The target was the autophagy-related protein 16 domain-containing protein from Fusarium.

Target sequence: MSDQRVVIVEVTPPREEYDEQHFLEKEIDLAESKIERLQDKKDRLNERIGKLNHKTKSLTKSNERFEEVLDRSQQEGASRRDLETGLESLKQSRETCLENEKTLLELDLEALGILKKIREWEVYREKLETRQEEMRFEEWMRREEGLRYQDWRKSKYSRD

Starting binder: MSRDELEIFLAEDYLEELAAAPLAQGDNSPETRRKIRRVRRRIRRFKRLNGFLDEEEEEEDEEEEEEEEEEEEE

This is the structural model for those sequences.
């Protein structure tokens, strides 16, 4: 029972409840801000993933068609130089696809990590909100007890 | 072990860590479940492109790739 109790609660005993209410409100706001920023980061990352995924799928289809062209050219007797040039171009394009798939894996893992962090902040916020509800119920209980006491006093000293 | 094999092993290990985390367990977020499936599919696809995906994993990759394409169009 230090000066803290006397100074902070201006007559109400819930100085600790006031500090806790203020703490909960600030922490909920902080958690909501963190979640919002993480959601924005995830959305930008998913947009990047989508664009690269589309490009990579398009390139994969082009490589398949080009391989068919090279196969027909070989059957039709194309020069060795032309076939070697085409095969080298196909090889480089396939290497680009492989590099893109590696990048896509890394980006999707990063997005999953962001989702984990979002969930961690959501759980924290839920705990804070549950505590807020408990405090509201405790206040309601105090009011109810106060009203019952007033009713009892009225009935005890009243002629009806 | 090649660099690519090591990277795949590390990605699988990281995915298992993320999927096992209490916050991701039985998660109530469809988005997280879709992303986990997508990451698993990418790992199998990457294995296939590098020549060490077995026959059973190849069948799973093809089925999931079709489903993911439908989801991406949203």
């Amino acid at each position: 029972m230090s000066d803290q109790r006397v100074v902070i609660v201006e007559v109400t005993p819930p100085r600790e409840e006031y500090d806790e209410q203020h703490f909960l409100e600030k922490e909920i706001d902080l958690a909501e801000s963190k979640i919002e920023r993480l959601q924005d980061k995830k959305d930008r990352l998913n947009e990047r993933i989508g664009k690269l995924n589309h490009k990579t799928k398009s390139l994969t289809k082009s490589n398949e068609r080009f391989e068919e062209v090279l196969d027909r050219s070989q059957q039709e007797g194309a020069s060795r130089r032309d076939l070697e040039t085409g095969l080298e171009s196909l090889k480089q394009s396939r290497e680009t696809c492989l590099e893109n798939e590696k990048t896509l894996l890394e980006l999707d893992l990063e997005a999953l990590g962001i989702l984990k962090k979002i969930r961690e902040w959501e759980v924290y916020r839920e705990k804070l909100e549950t505590r807020q509800e408990e405090m509201r119920f405790e206040e309601w209980m105090r009011r109810e007890e106060g009203l019952r006491y007033q009713d009892w006093r009225k009935s005890k000293y009243s002629r009806d | 072990m090649s660099r690519d094999e090591l990277e795949i092993f590390l990605a699988e290990d990281y995915l298992e860590e993320l999927a096992a985390a209490p916050l991701a367990q039985g998660d109530n977020s469809p988005e997280t479940r879709r992303k986990i499936r997508r990451v698993r599919r990418r790992i199998r696809r990457f294995k296939r492109l590098n020549g060490f995906l077995d026959e059973e994993e190849e069948e799973e990759d093809e089925e999931e790739e079709e489903e993911e394409e439908e989801e991406e169009e949203e």

All structures and the effects of all mutations were inferred from computer predictions, not measured.

Trial 1 introduced I36Y into the starting binder, the first parent, and ranked far worse. I36, in the binder's second helix, had rested against target L112, and the variant could not be placed on the target with confidence. A tyrosine was probably too bulky or too polar for this hydrophobic contact.

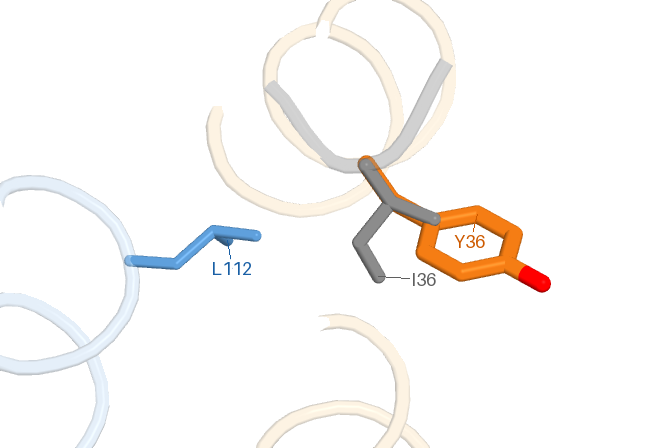
I36Y beside target L112, with the old side chain in gray, the new one in orange and the target in blue. The close-ups each come from a single predicted structure, whose polar contacts are dashed; the text goes by what most predictions agree on, which may be fewer bonds.

In trial 2, V39E was predicted to be strongly deleterious. The valine, also in helix 2, had lain against target D108 and L109, and no reliable binding mode emerged without it. Glutamate would put a negative charge beside an aspartate and a leucine, a likely mismatch with both.

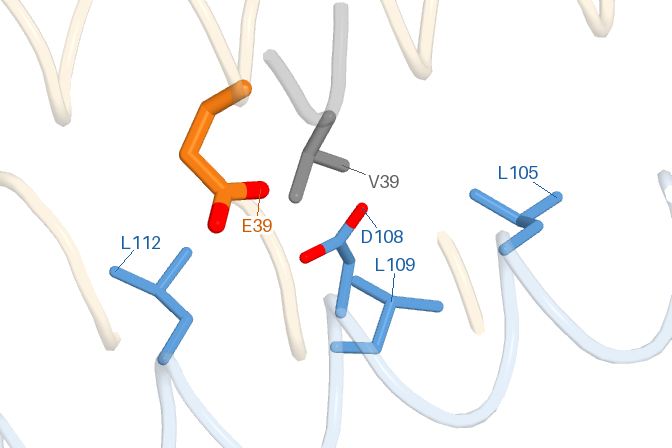
V39E laid onto the parent's pose, with target L105, D108, L109 and L112.

Trial 3, E65Y, was predicted to be neutral. The helix 3 glutamate had formed a salt bridge with target K57, whereas tyrosine found no lasting partner. That ion pair appeared dispensable, and the parent was retained.

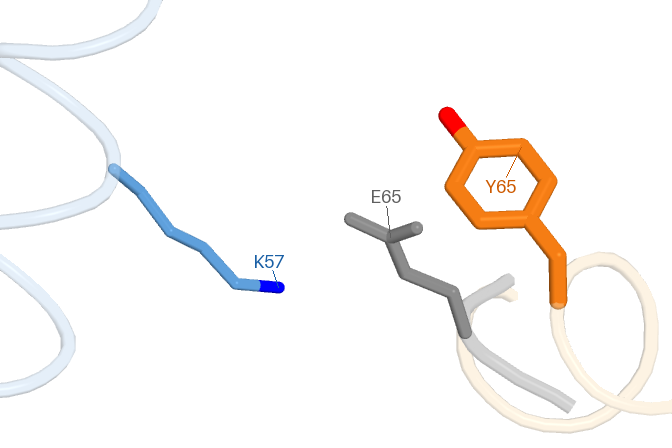
E65Y with target K57.

E31A, in trial 4, ranked far below the parent. E31 in helix 2 had paired with the charge of target K42 and leaned against both K42 and L115. Alanine has neither the charge nor the reach to do this, which may be why the variant's position on the target became uncertain.

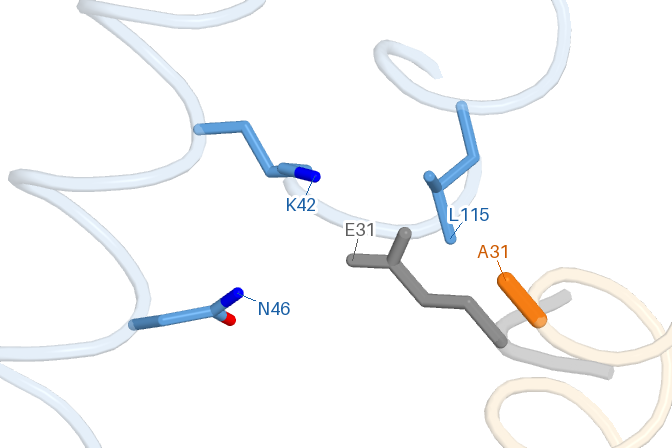
E31A with target K42, N46 and L115.

Trial 5 tested K35F, which ranked worse. One turn further along helix 2, the lysine had hydrogen-bonded to target N46 and formed a salt bridge with D108, while its aliphatic stem lay against A111, L112 and L115. The variant gave no dependable pose. Phenylalanine offers hydrophobic surface but no side-chain hydrogen-bond donor, a possible shortcoming at this partly polar site.

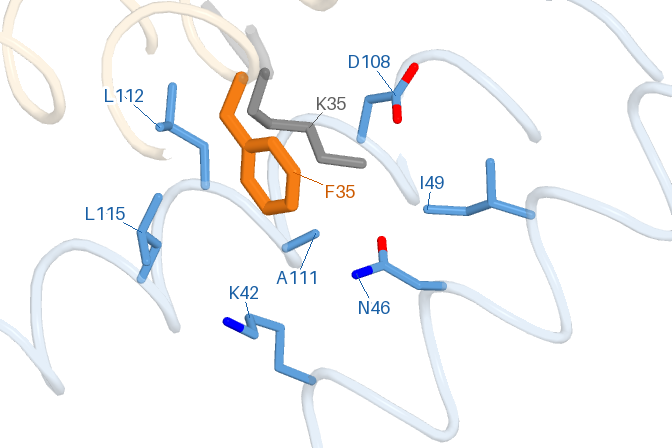
K35F with target K42, N46, I49, D108, A111, L112 and L115.

The pair R42M/E65D in trial 6 was predicted to be strongly deleterious, and the model of the complex became unreliable. Binder R42, in helix 2, had made salt bridges to target E101 and D108, a hydrogen bond to N53, and nonpolar contacts with L104 and L105. Methionine could replace only the nonpolar part. Since E65 had already given up its bridge to target K57 without cost, R42M was the likelier cause, though it was not tested alone.

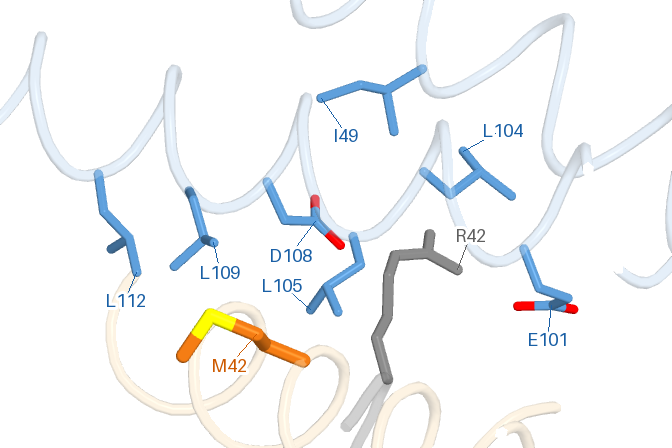
R42M with target I49, E101, L104, L105, D108, L109 and L112.

Trial 7, Y14K, ranked better. In helix 1, lysine kept the tyrosine's contact with target L109, while binder A11 newly met target L105 and binder L18 reached target G113. The slimmer, more flexible side chain may have let the helix settle closer to the target. Y14K became part of the parent.

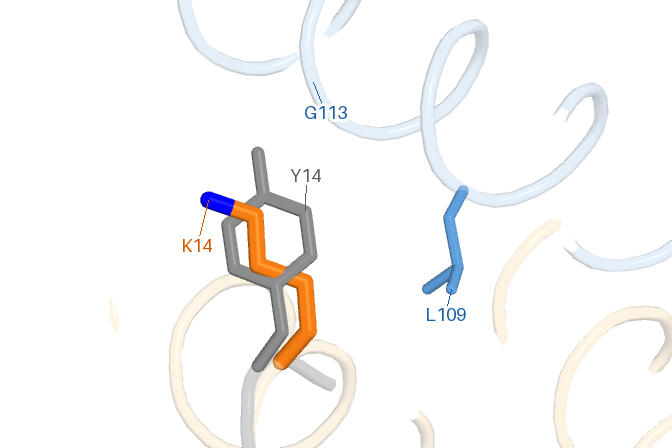
Y14K with target L109 and G113.

In trial 8, E72R left the ranking essentially unchanged and was not kept. Near the end of helix 3, E72 had hydrogen-bonded to target N53, and arginine made no persistent contact in its place. That bond seemed to contribute little.

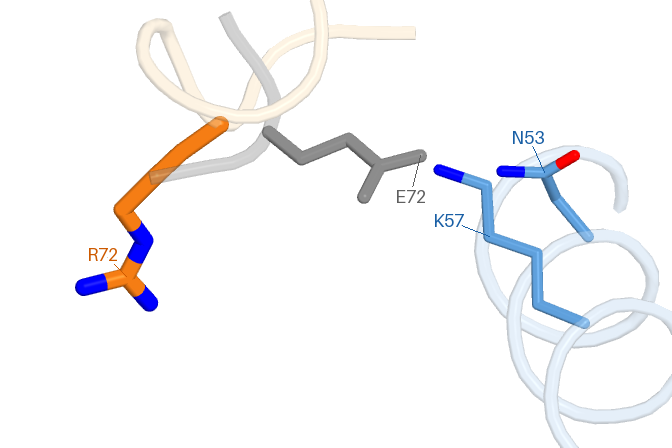
E72R with target N53 and K57.

K35W was predicted to be neutral in trial 9. Tryptophan gave up the salt bridge to target D108 but hydrogen-bonded to that residue's backbone, and it stayed against N46, A111, L112 and L115. Binder L18 (through its backbone) and N28 gained hydrogen bonds to target K116, while binder R42 packed less against D108. The indole NH, which phenylalanine lacks, could explain why this aromatic was tolerated, although the two were tested on different parents. The lysine stayed.

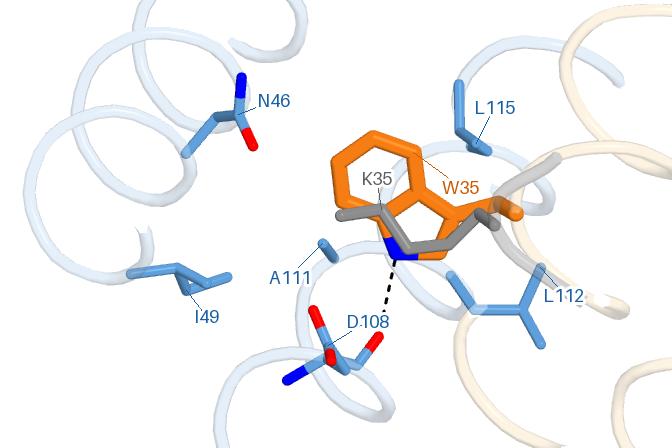
K35W with target N46, I49, D108, A111, L112 and L115.

Trial 10 combined D27W/T32V and ranked about level with the parent. In the loop between helices 1 and 2, D27 had touched target R119, and tryptophan spread across L112, L115, K116 and R119. In helix 2, T32 had only grazed target L112 and L115, whereas valine settled against L115. Binder R42 again lost packing against target D108. The added hydrophobic contact brought no net gain, and neither mutation was kept.

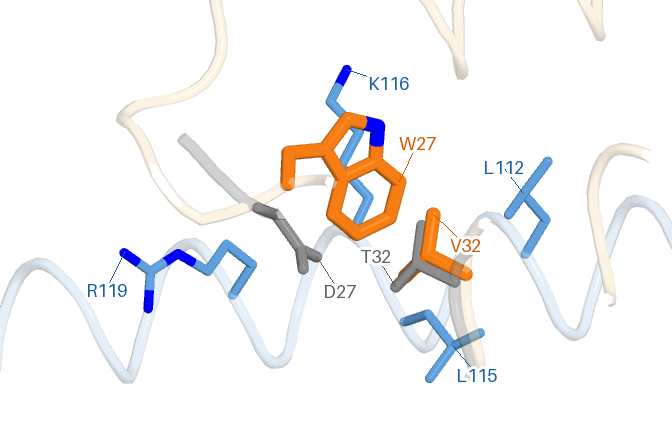
D27W/T32V with target L112, L115, K116 and R119.

Trial 11, Q25S, was predicted to have little effect. At the end of helix 1, glutamine had lain against target R119 and hydrogen-bonded to it through the backbone. Serine only brushed R119 and V123, so the glutamine's contacts appeared to add little. The parent stood.

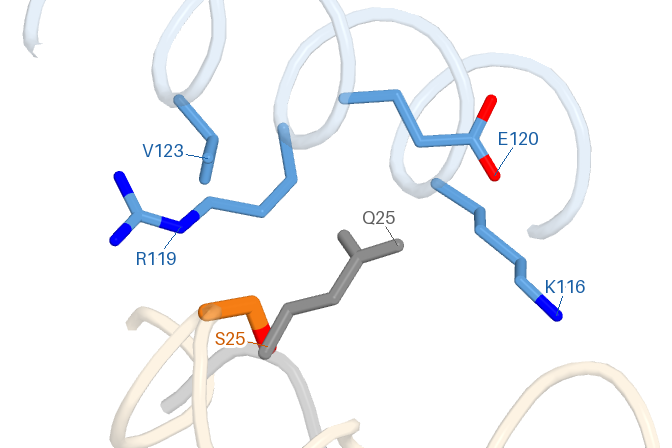
Q25S with target K116, R119, E120 and V123.

E7F, in trial 12, was predicted to be beneficial. Early in helix 1, the glutamate had formed a salt bridge with target K102. Phenylalanine lay against K102, L105 and E106, and covering the leucine and the stems of its charged neighbors plausibly outweighed the lost ion pair. The bond from binder E72 to target N53 also dropped out. E7F was carried forward.

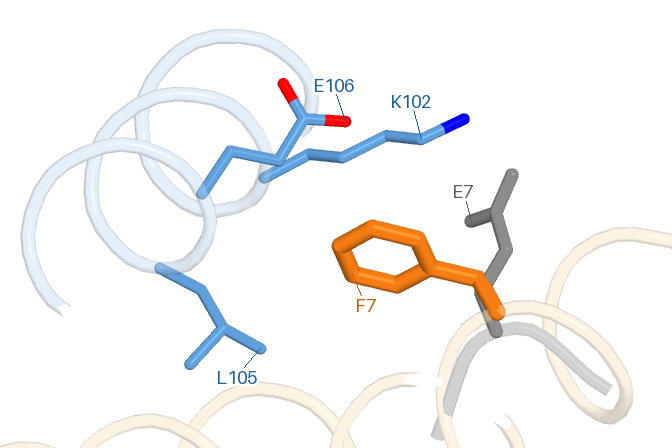
E7F with target K102, L105 and E106.

In trial 13, Q25L ranked above the parent and was adopted. Leucine preserved the backbone hydrogen bond to target R119 and exchanged the glutamine's contact with V123 for contacts with R119 and E120. Binder E17 gained a salt bridge to target K116, and binder A21 and D27 met K116 and R119, respectively, while binder L18 left target L109. A nonpolar side chain longer than serine may have seated this end of the helix against the stems of the charged target residues.

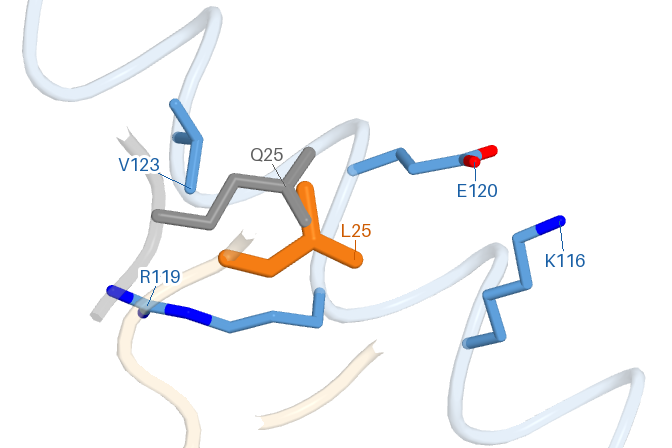
Q25L with target K116, R119, E120 and V123.

Trial 14 paired R41T/D61A and was predicted to be beneficial. Neither position, in helices 2 and 3 respectively, had a stable contact with the target before or after. The contacts therefore did not explain the gain, and it could not be assigned to either mutation. Both entered the parent.

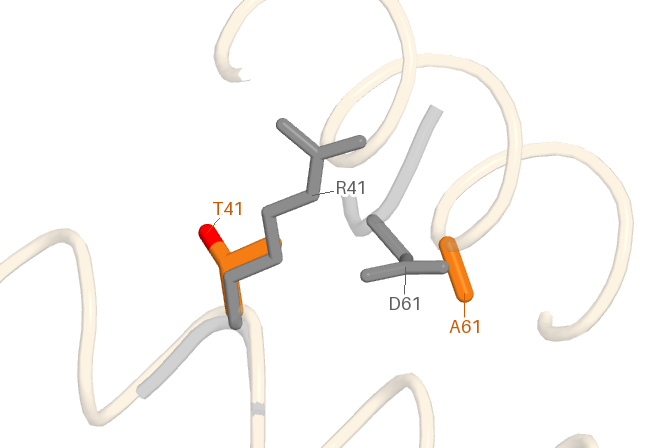
R41T/D61A, with no target residue close enough to be drawn.

E69Y in trial 15 ranked about the same as the parent and was set aside. Glutamate and tyrosine both lay against target K57, suggesting that this helix 3 contact did not depend on a negative charge.

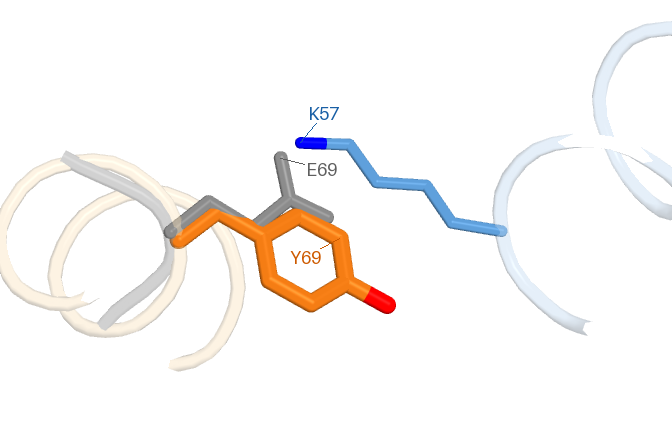
E69Y with target K57.

Trial 16, D27F, was predicted to be deleterious. The loop aspartate had rested against target R119, which phenylalanine hardly reached. Binder L25 picked up target V123, but the salt bridge from binder E17 to target K116 was lost. Tryptophan had been tolerated here, alongside T32V and on an earlier parent, so the loss may have reflected this ring's poor fit more than any need for an acid.

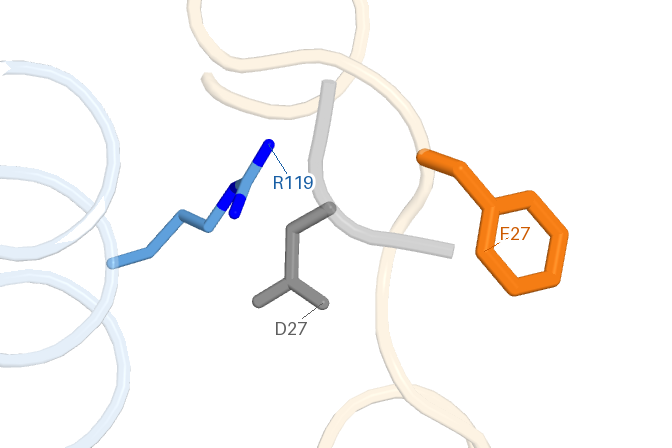
D27F with target R119.

In trial 17, I36Y/R45E ranked far worse. Tyrosine scarcely touched target L112, where isoleucine had packed. Binder R45 in helix 2 had formed a salt bridge with target E101, and glutamate, which would be expected to repel it, held no contact. Binder D4 gained a bridge to target K102, but binder E17, L49 and E72 lost their contacts with target K116, E101 and N53, respectively. I36Y alone had been strongly deleterious in trial 1, so the cost of R45E remained unknown.

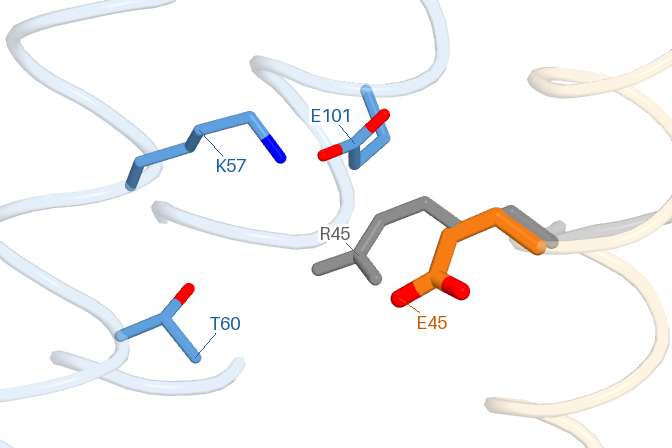
R45E with target K57, T60 and E101.

Trial 18, G26Y, ranked worse. The loop glycine had been only marginally in touch with target R119, and the tyrosine's backbone hydrogen-bonded to it. Binder L18 and L25 gained target L109 and V123, respectively, but binder E17 and A21 lost target K116, and L25 no longer packed against R119. Replacing the flexible glycine may have reshaped the loop and shifted the end of helix 1.

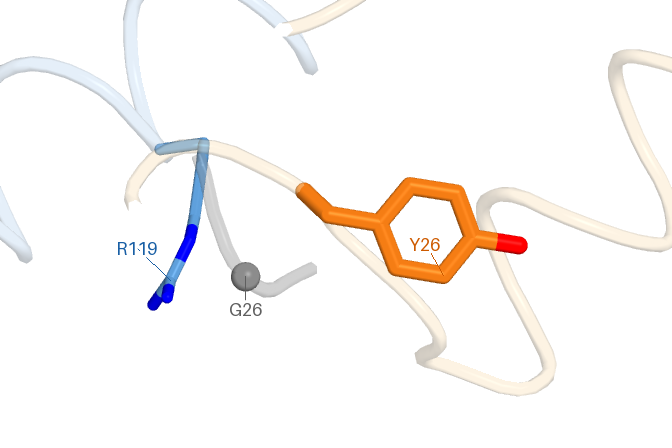
G26Y with target R119.

The best design was the parent established in trial 14, carrying E7F/Y14K/Q25L/R41T/D61A. It ranked far better than the starting binder, and its interface was predicted with confidence.

Final binder: MSRDELFIFLAEDKLEELAAAPLALGDNSPETRRKIRRVRTRIRRFKRLNGFLDEEEEEEAEEEEEEEEEEEEE

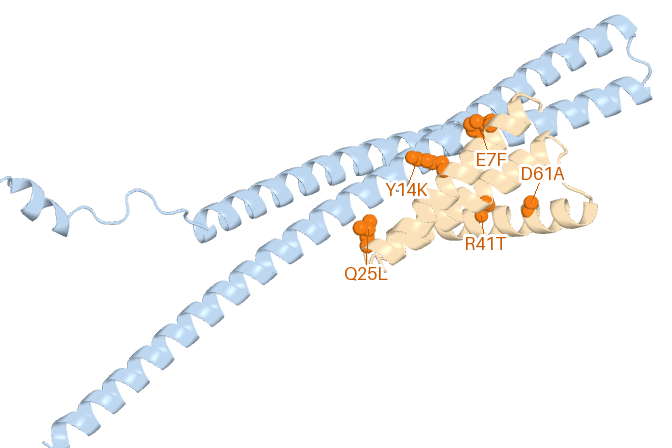
The final complex, with the target in pale blue, the binder in pale orange and the side chains that differ from the start as orange spheres.

Overall, the predictions favored a binder that covered the target's leucines L105, L109, L112 and L115 while pairing with the charges beside them. Binder helix 2 carried the core, with compact hydrophobic side chains at I36 and V39, an acid at E31 for target K42, and a long hydrogen-bond donor, lysine or tryptophan, at position 35 near target D108. Binder R42 and R45 complemented target E101, and R42 also D108, although neither was mutated alone. On helix 1, the predictions favored phenylalanine at 7 against target K102, L105 and E106, lysine over tyrosine at 14 against L109, and leucine at 25 against R119 and E120. The binder's helix 3 contacts at 65, 69 and 72 each tolerated substitution.

The predictions disfavored tyrosine at binder position 36, an acid at 39, alanine at 31 and phenylalanine at 35, as well as G26Y and D27F in the loop. Extra aromatic contact did not by itself earn a better ranking.